User: The target is a YkgJ family cysteine cluster protein from the TACK group.

Target sequence: MTSLNVILPDSGFRCRQCGVCCKSSPPDISFREQEKIEAKGFAGFLEDPNDFSNRAIRRKRDGSCVFFTEENTCQIHDVKPSICRLEPFVIKDIDFKGNRILLALNSLAVKNCKGLCRGKMDASEDITRAAQTIVEDSMEIIAAKMGLPVGDRRVVSLTRKLLCL

Starting nanobody: QVQLQESGGGLVQPGGSLRLSCAASGRIDGRYLASWFRQAPGKEREFVATAHWSGSETFYADSVQGRFTVSRDNAKNTVYLQMNSLKPEDTAVYYCAILGTGPGGGYLDYWGQGTQVTVSS

In silico complex, binder last:
Amino acid sequence: MTSLNVILPDSGFRCRQCGVCCKSSPPDISFREQEKIEAKGFAGFLEDPNDFSNRAIRRKRDGSCVFFTEENTCQIHDVKPSICRLEPFVIKDIDFKGNRILLALNSLAVKNCKGLCRGKMDASEDITRAAQTIVEDSMEIIAAKMGLPVGDRRVVSLTRKLLCL
Amino acid sequence: QVQLQESGGGLVQPGGSLRLSCAASGRIDGRYLASWFRQAPGKEREFVATAHWSGSETFYADSVQGRFTVSRDNAKNTVYLQMNSLKPEDTAVYYCAILGTGPGGGYLDYWGQGTQVTVSS
Repeated sequence: MTSLNVILPDSGFRCRQCGVCCKSSPPDISFREQEKIEAKGFAGFLEDPNDFSNRAIRRKRDGSCVFFTEENTCQIHDVKPSICRLEPFVIKDIDFKGNRILLALNSLAVKNCKGLCRGKMDASEDITRAAQTIVEDSMEIIAAKMGLPVGDRRVVSLTRKLLCL
Repeated sequence: QVQLQESGGGLVQPGGSLRLSCAASGRIDGRYLASWFRQAPGKEREFVATAHWSGSETFYADSVQGRFTVSRDNAKNTVYLQMNSLKPEDTAVYYCAILGTGPGGGYLDYWGQGTQVTVSS
């Protein structure tokens, strides 16, 4: 399967480490993402390590991500999960016939993200790869569980329902 | 934890109908698919139908499209498979499954024990 082209919104972005995205819902992470975080020396960061139906990163008592520091930094910034790498963007639509993933800014980011700017999109390669990984992994998982080919219209439709606005 | 209990299987003549039920205990939301699979003797388990647990989207295997309908009753926390115009080829053990679709396959799948459907003269 050829990698999907990612269409970024017409905006500039440079993360100012304002912390807004780290204070929202903690991400569910894959086993591969867990392995990467563990390789950095971290442990005990899943909400319920014995309940495989809940793969979210644990929250502190104030609701923020366990890796978010009082200095507004992420302890695992260099190995952030793909969902975190996609912030402040969300997947708006997936056009499989046109070989495209369409991103949009989430509504919280439009109001609150201090990294939105005019001009160049910093980390566009990283954002692009995160979007591709999220879509491709979800399709593979759904296809495998359904016993269907990755390109099957039902796998495609369920992937869109799972991921898109 | 989610536990699943299928019921409604049995013996039926070709052209007949059956309604399978899958009662779920525990809470099921957003990232799960409520699905039916079947396995005939000597064959691999195959997809039959699915519904997104929190939405109305439904999908069917090509072999059952137009004959089978998946539905749900939120008050009873139950998923149904209405099987019409049954054929001998539909003979199988039918399994209810609640499939996790979270990142990297991290969410657990839950499976029922299965209920036998036999379509024969």

Advisor: The structures and binding effects here are computed, so they are plausible estimates rather than measurements.

User: What does mutating binder glycine 102 to serine do?

Advisor: This CDR3 glycine grazes target Ile141. Predicted affinity is lower, and the binder has no reliable placement, so contacts cannot explain why. The starting design remains the parent.

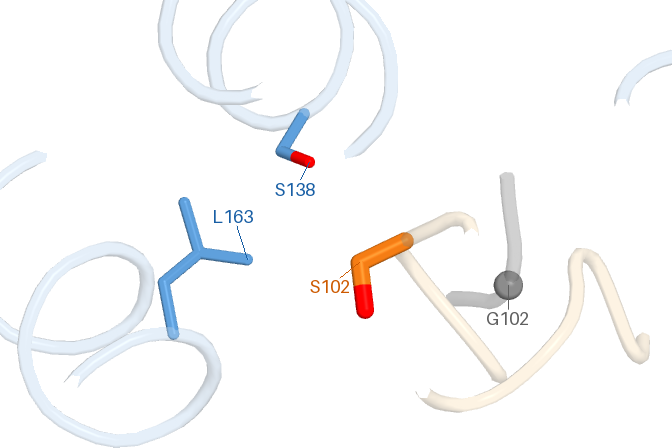
Glycine 102 to serine near target Ser138 and Leu163, with the old residue gray, the new orange and the target blue. In every panel, a dashed line is a polar contact in that particular model; the discussion ignores those that don't recur across predictions.

User: And aspartate 109 to tyrosine?

Advisor: This CDR3 aspartate forms a salt bridge with target Lys145. The predicted effect is negative, so the parent stays. The pose becomes uncertain, perhaps because tyrosine cannot replace the charge pairing.

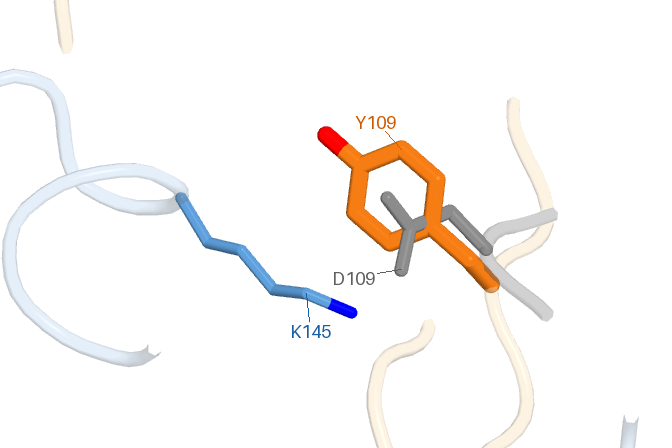
Aspartate 109 to tyrosine, overlaid on the parent's pose beside target Lys145.

User: What about tyrosine 32 to aspartate?

Advisor: This CDR1 tyrosine has no consistent target partner. The modelled interface deteriorates, and the mutation is dropped. No dependable pose emerges to show the cause.

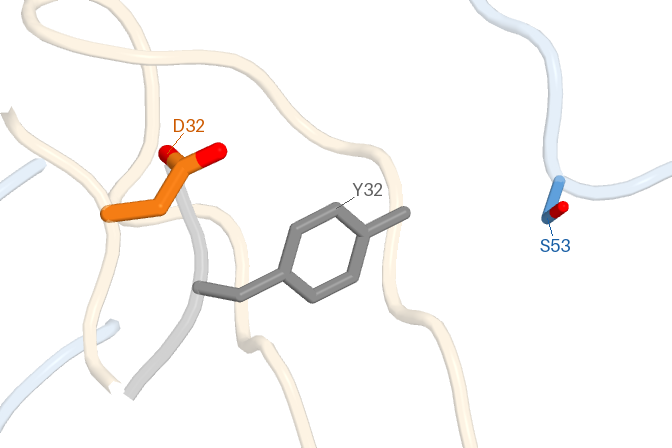
Tyrosine 32 to aspartate near target Ser53.

User: Suppose one step combines leucine 99 to methionine, glycine 100 to threonine and glycine 102 to alanine?

Advisor: In CDR3, Leu99 rests against target Lys145, Gly100's backbone hydrogen-bonds to it, and Gly102 grazes target Ile141. Predicted affinity is about unchanged, and the parent stays. In a shifted pose, methionine still meets Lys145, while threonine and alanine brush target Leu162 and Asp28, respectively. Gains and losses elsewhere may cancel.

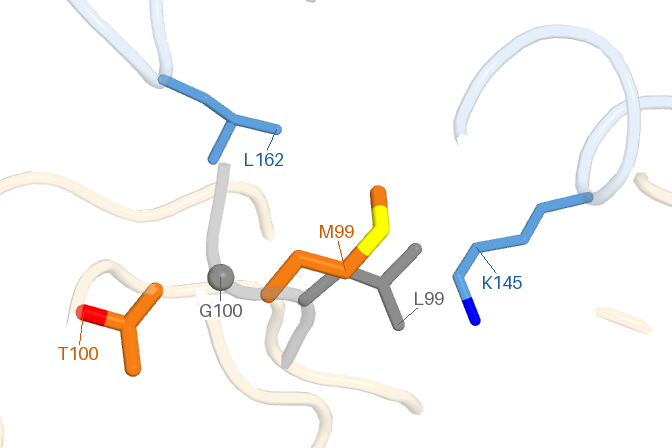
Leucine 99 to methionine and glycine 100 to threonine, overlaid in the new pose near target Lys145 and Leu162.

User: And glycine 100 to tryptophan?

Advisor: The glycine has that backbone bond to target Lys145. Predicted affinity is lower, so glycine stays. The binder's placement is unclear; a spot that accommodates threonine may lack room for a bulky ring.

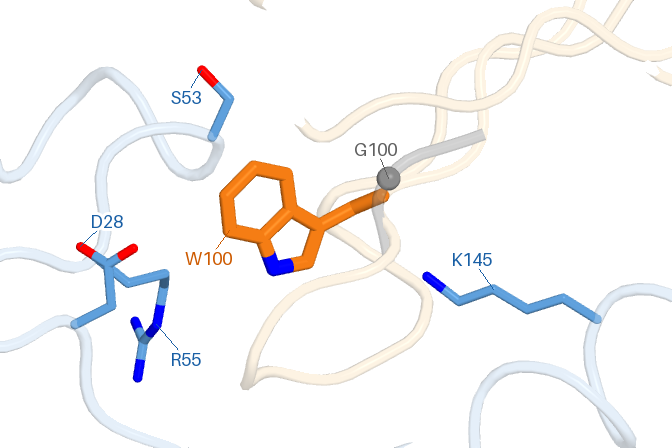
Glycine 100 to tryptophan among target Asp28, Ser53, Arg55 and Lys145.

User: How does aspartate 109 to glutamate fare?

Advisor: The aspartate pairs with target Lys145. The predicted effect is roughly neutral, leaving the parent in place. Glutamate keeps the bridge and adds a backbone bond to target Ser53, though the pose shifts and other bonds disappear. Charge seems to matter more than length.

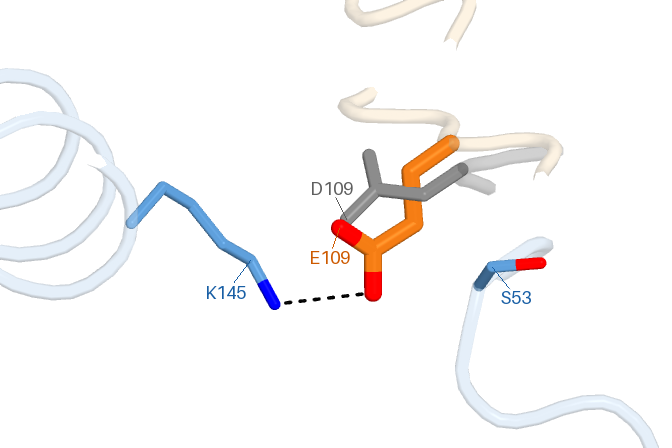
Aspartate 109 to glutamate, overlaid in the new pose beside target Ser53 and Lys145.

User: What about tyrosine 32 to leucine with glycine 106 to glutamine?

Advisor: Neither residue, in CDR1 and CDR3 respectively, steadily touches the target. The modelled interface deteriorates, and both mutations are discarded. The pose is unreliable, and neither can be singled out.

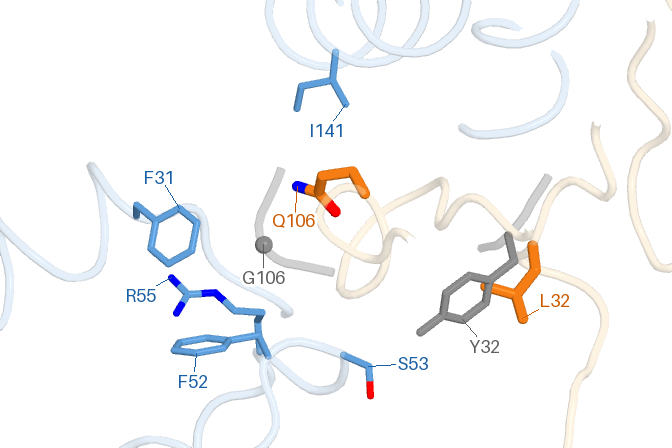
Tyrosine 32 to leucine and glycine 106 to glutamine, overlaid on the parent's pose near target Phe52, Arg55 and Ile141.

User: And phenylalanine 59 to lysine?

Advisor: This CDR2 ring lies against target Arg154, Ser157 and Leu158. The predicted effect is negative, so phenylalanine stays. No clear pose forms, possibly because lysine sacrifices hydrophobic packing and brings positive charge near Arg154.

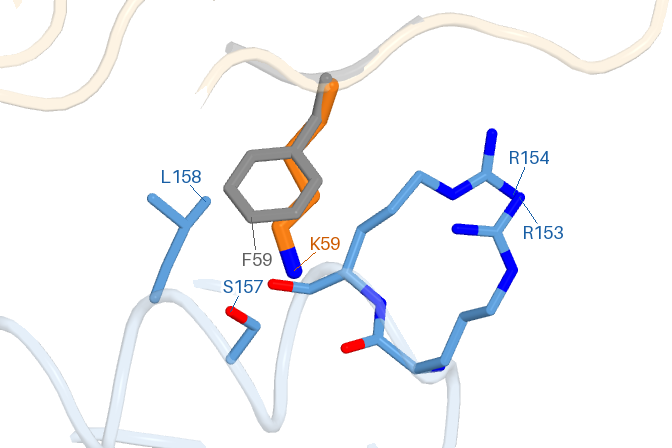
Phenylalanine 59 to lysine, overlaid on the parent's pose near target Arg154, Ser157 and Leu158.

User: What happens with histidine 52 to proline, glycine 105 to arginine and leucine 108 to arginine?

Advisor: His52 in CDR2 and Gly105 in CDR3 lack steady contacts, while binder Leu108 brushes target Phe52 and Ser53. Predicted affinity is much higher, and this becomes the parent.

Proline nestles against target Leu158, and binder Arg105 grazes target Ser25 and Asp28. Binder Arg108 forms a salt bridge with target Asp51 and a backbone-to-backbone bond with target Ser53. Better packing and charge matching probably help, but this step isolates neither.

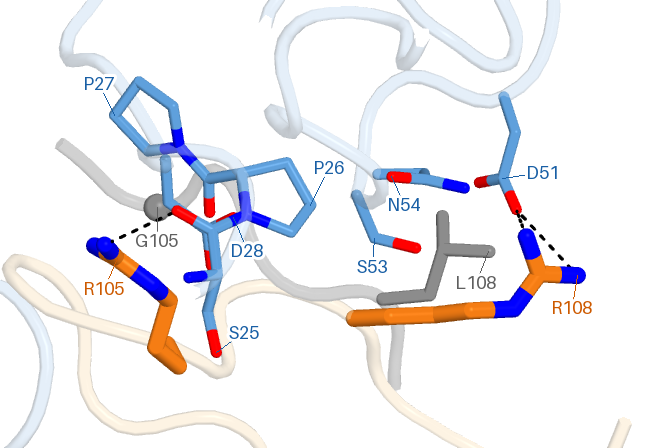
Glycine 105 to arginine and leucine 108 to arginine, overlaid in the new pose near target Ser25, Asp28, Asp51 and Ser53.

User: And leucine 33 to phenylalanine with arginine 108 to tyrosine?

Advisor: The CDR1 leucine touches target Leu158 and Leu162; the arginine holds target Asp51 and Ser53. The modelled interface deteriorates, so the parent stands. Phenylalanine additionally reaches target Ile142, and tyrosine hydrogen-bonds to target Asn54, but the lost salt bridge may outweigh both.

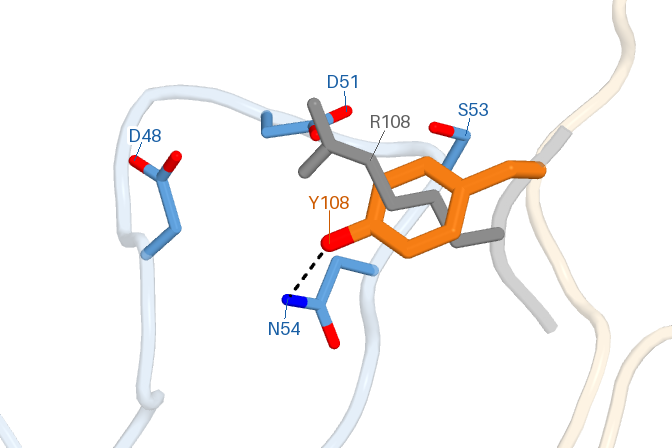
Arginine 108 to tyrosine near target Asp48, Asp51, Ser53 and Asn54.

User: What does tyrosine 107 to methionine do?

Advisor: This CDR3 tyrosine contacts target Asp28, Ile29, Arg55 and Ile141, with a backbone bond to target Lys145. The predicted effect is strongly positive, giving a new parent. The backbones of binder Met107 and Gly104 now bond to target Asp28, while binder Arg105 meets target Ile83 and pairs with target Glu87. Removing the ring may let the loop settle more favorably.

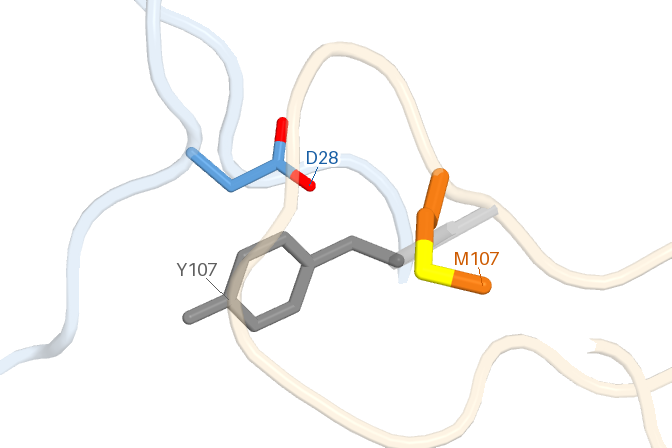
Tyrosine 107 to methionine, overlaid in the new pose beside target Asp28.

User: And arginine 108 to leucine?

Advisor: The arginine pairs with target Asp51 and leans on target Asn54. Predicted affinity is much lower, so arginine stays. Leucine keeps only the Asn54 contact, and binder Pro103 and Gly104 lose contacts too, suggesting that the salt bridge anchors the loop.

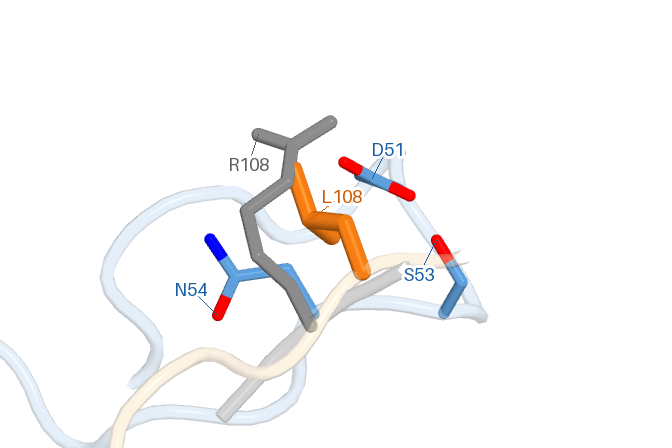
Arginine 108 to leucine near target Asp51, Ser53 and Asn54.

User: What about arginine 31 to tyrosine, phenylalanine 59 to leucine and aspartate 109 to glycine?

Advisor: The CDR1 arginine touches target Leu162 and Leu163, the phenylalanine covers target Arg154, Ser157 and Leu158, and the aspartate holds target Ser53 and Lys145. The modelled interface deteriorates sharply, and the parent stays. No trustworthy pose remains. The missing charge pair is one plausible cause among several.

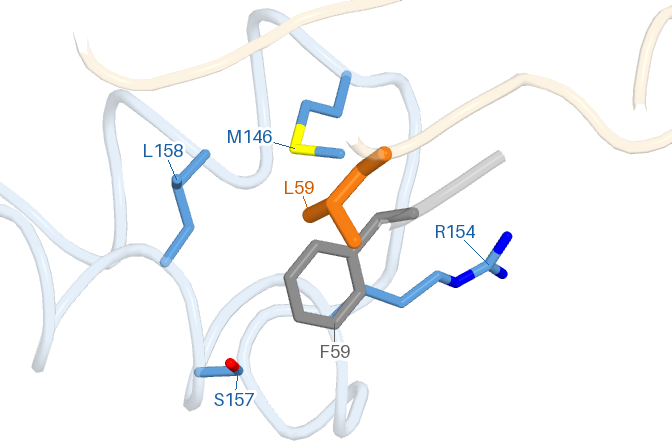
Phenylalanine 59 to leucine near target Met146, Arg154, Ser157 and Leu158.

User: And arginine 31 to glycine with threonine 50 to leucine?

Advisor: The arginine meets target Leu162 and Leu163, and the CDR2 threonine meets target Met146. The predicted effect is negative; neither mutation is kept. Leucine adds target Leu158, but glycine merely grazes Leu162. The pose shifts and binder Pro103 leaves target Ile83, Ile134 and Asp137, which may explain the decline.

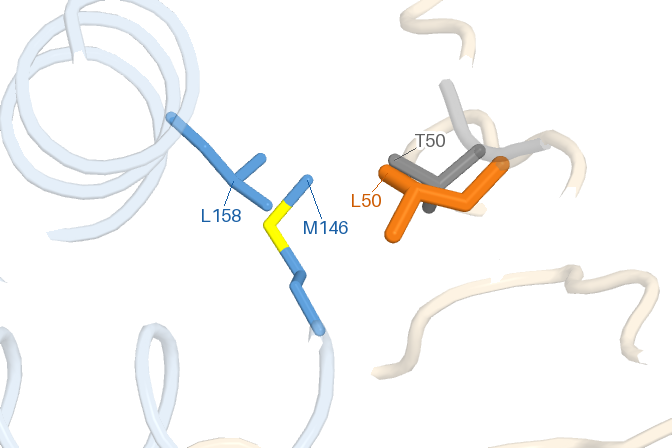
Threonine 50 to leucine beside target Met146 and Leu158.

User: How about arginine 31 to tyrosine with glycine 106 to arginine?

Advisor: The arginine touches those same target leucines, and the glycine's backbone bonds to target Asp28. Predicted affinity is far lower, so the parent remains. Tyrosine only brushes target Leu162 and Leu165, the new arginine only brushes Asp28, and binder Pro103 loses the same contacts again. Either mutation could be unseating CDR3.

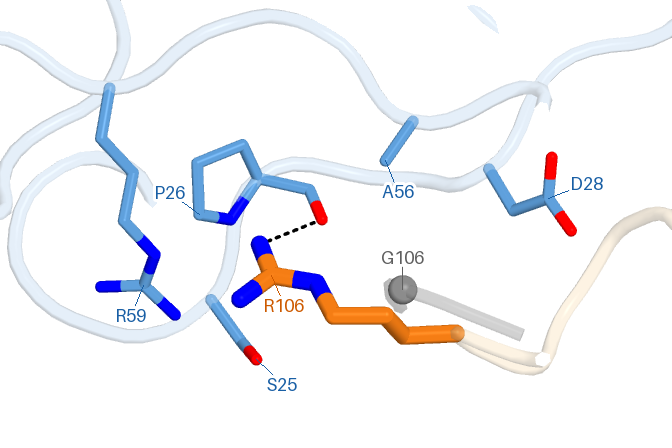
Glycine 106 to arginine near target Ser25, Pro26 and Asp28.

User: And serine 35 to isoleucine with glycine 104 to phenylalanine?

Advisor: The CDR1 serine grazes target Met146, and the CDR3 glycine bonds through its backbone to target Asp28. The modelled interface deteriorates, and both mutations are dropped. Isoleucine still only grazes Met146. Phenylalanine reaches target Ile83 and Leu163 but gives up the Asp28 bonding, probably a poor trade.

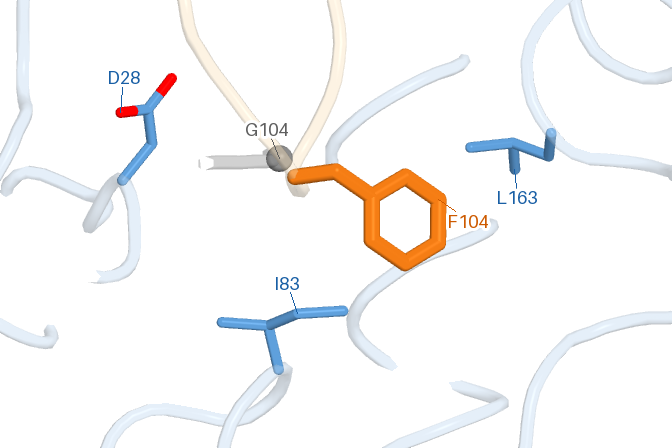
Glycine 104 to phenylalanine near target Asp28, Ile83 and Leu163.

User: What about glycine 30 to serine with glycine 55 to leucine?

Advisor: Gly30 in CDR1 has no steady partner, and Gly55 in CDR2 skims target Lys161. The modelled interface improves, making this the parent. Serine brushes target Leu162 and Leu165, while leucine lies against Lys161 and Leu162. That nonpolar packing may be the reason, though the mutations are not separated.

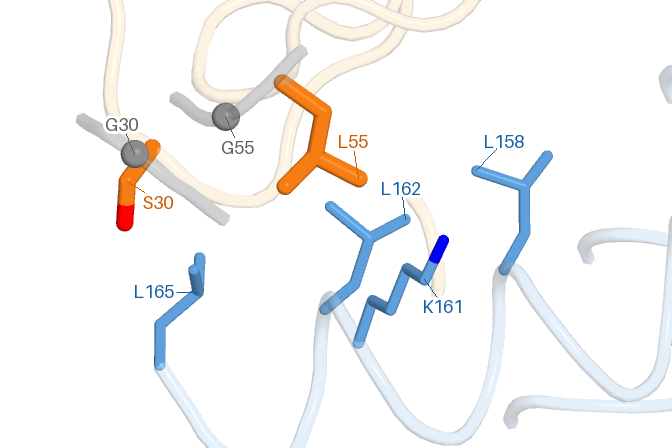
Glycine 30 to serine and glycine 55 to leucine near target Lys161, Leu162 and Leu165.

User: And aspartate 109 to glycine alone?

Advisor: The aspartate contacts target Ser53 and bridges to target Lys145. The predicted effect is strongly negative, so aspartate stays. As with tyrosine here, the pose becomes uncertain, suggesting that the negative charge is needed.

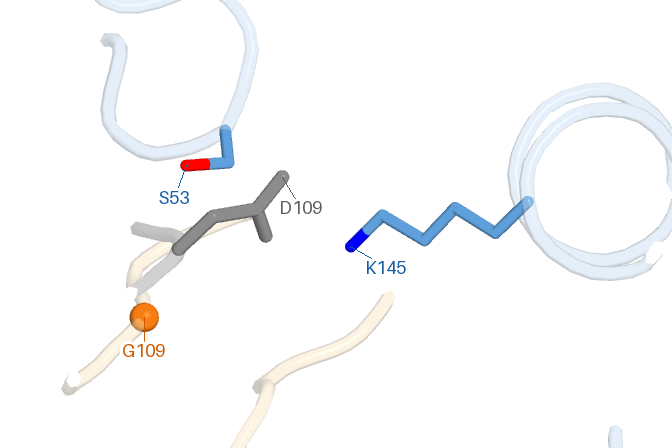
Aspartate 109 to glycine beside target Ser53 and Lys145.

User: Which design is best overall?

Advisor: The current parent, whose predicted affinity is much higher than the starting design's. Its new residues are Ser30, Pro52, Leu55, Arg105, Met107 and Arg108.

Final sequence: QVQLQESGGGLVQPGGSLRLSCAASGRIDSRYLASWFRQAPGKEREFVATAPWSLSETFYADSVQGRFTVSRDNAKNTVYLQMNSLKPEDTAVYYCAILGTGPGRGMRDYWGQGTQVTVSS

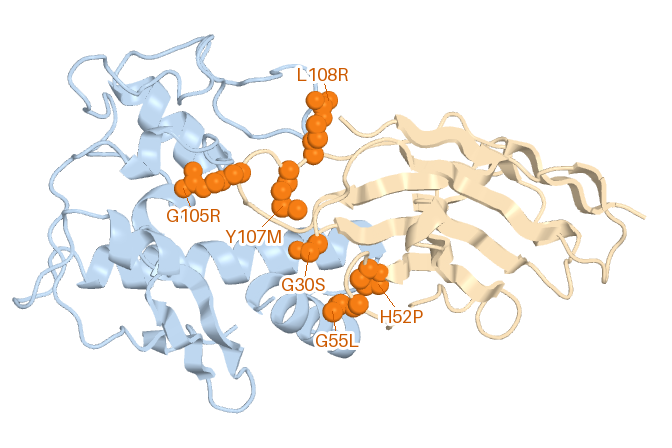
The whole final complex, with the target pale blue, the binder pale orange and the changed side chains as orange spheres.

User: What does this target want from a binder?

Advisor: The predictions favor a CDR3 with complementary charges: an acidic residue at 109 for target Lys145, arginine at 108 for target Asp48 and Asp51, and arginine at 105 for target Glu87. They favor glycines at 104 and 106 and methionine over tyrosine at 107, all offering backbone bonds to target Asp28, with binder Pro103 seated against target Ile83 and Ile134.

Nonpolar binder residues Leu33, Phe47, Pro52, Leu55 and Phe59 cover the target's helical surface around Met146, Leu158 and Leu162. The predictions disfavor removing the charge at binder position 108 or 109, putting lysine at 59, or introducing tryptophan at 100 or serine at 102. Replacing binder Tyr32 also looks risky, as does replacing Arg31 or enlarging Gly104 or Gly106, although the evidence for those last three comes only from combined mutations.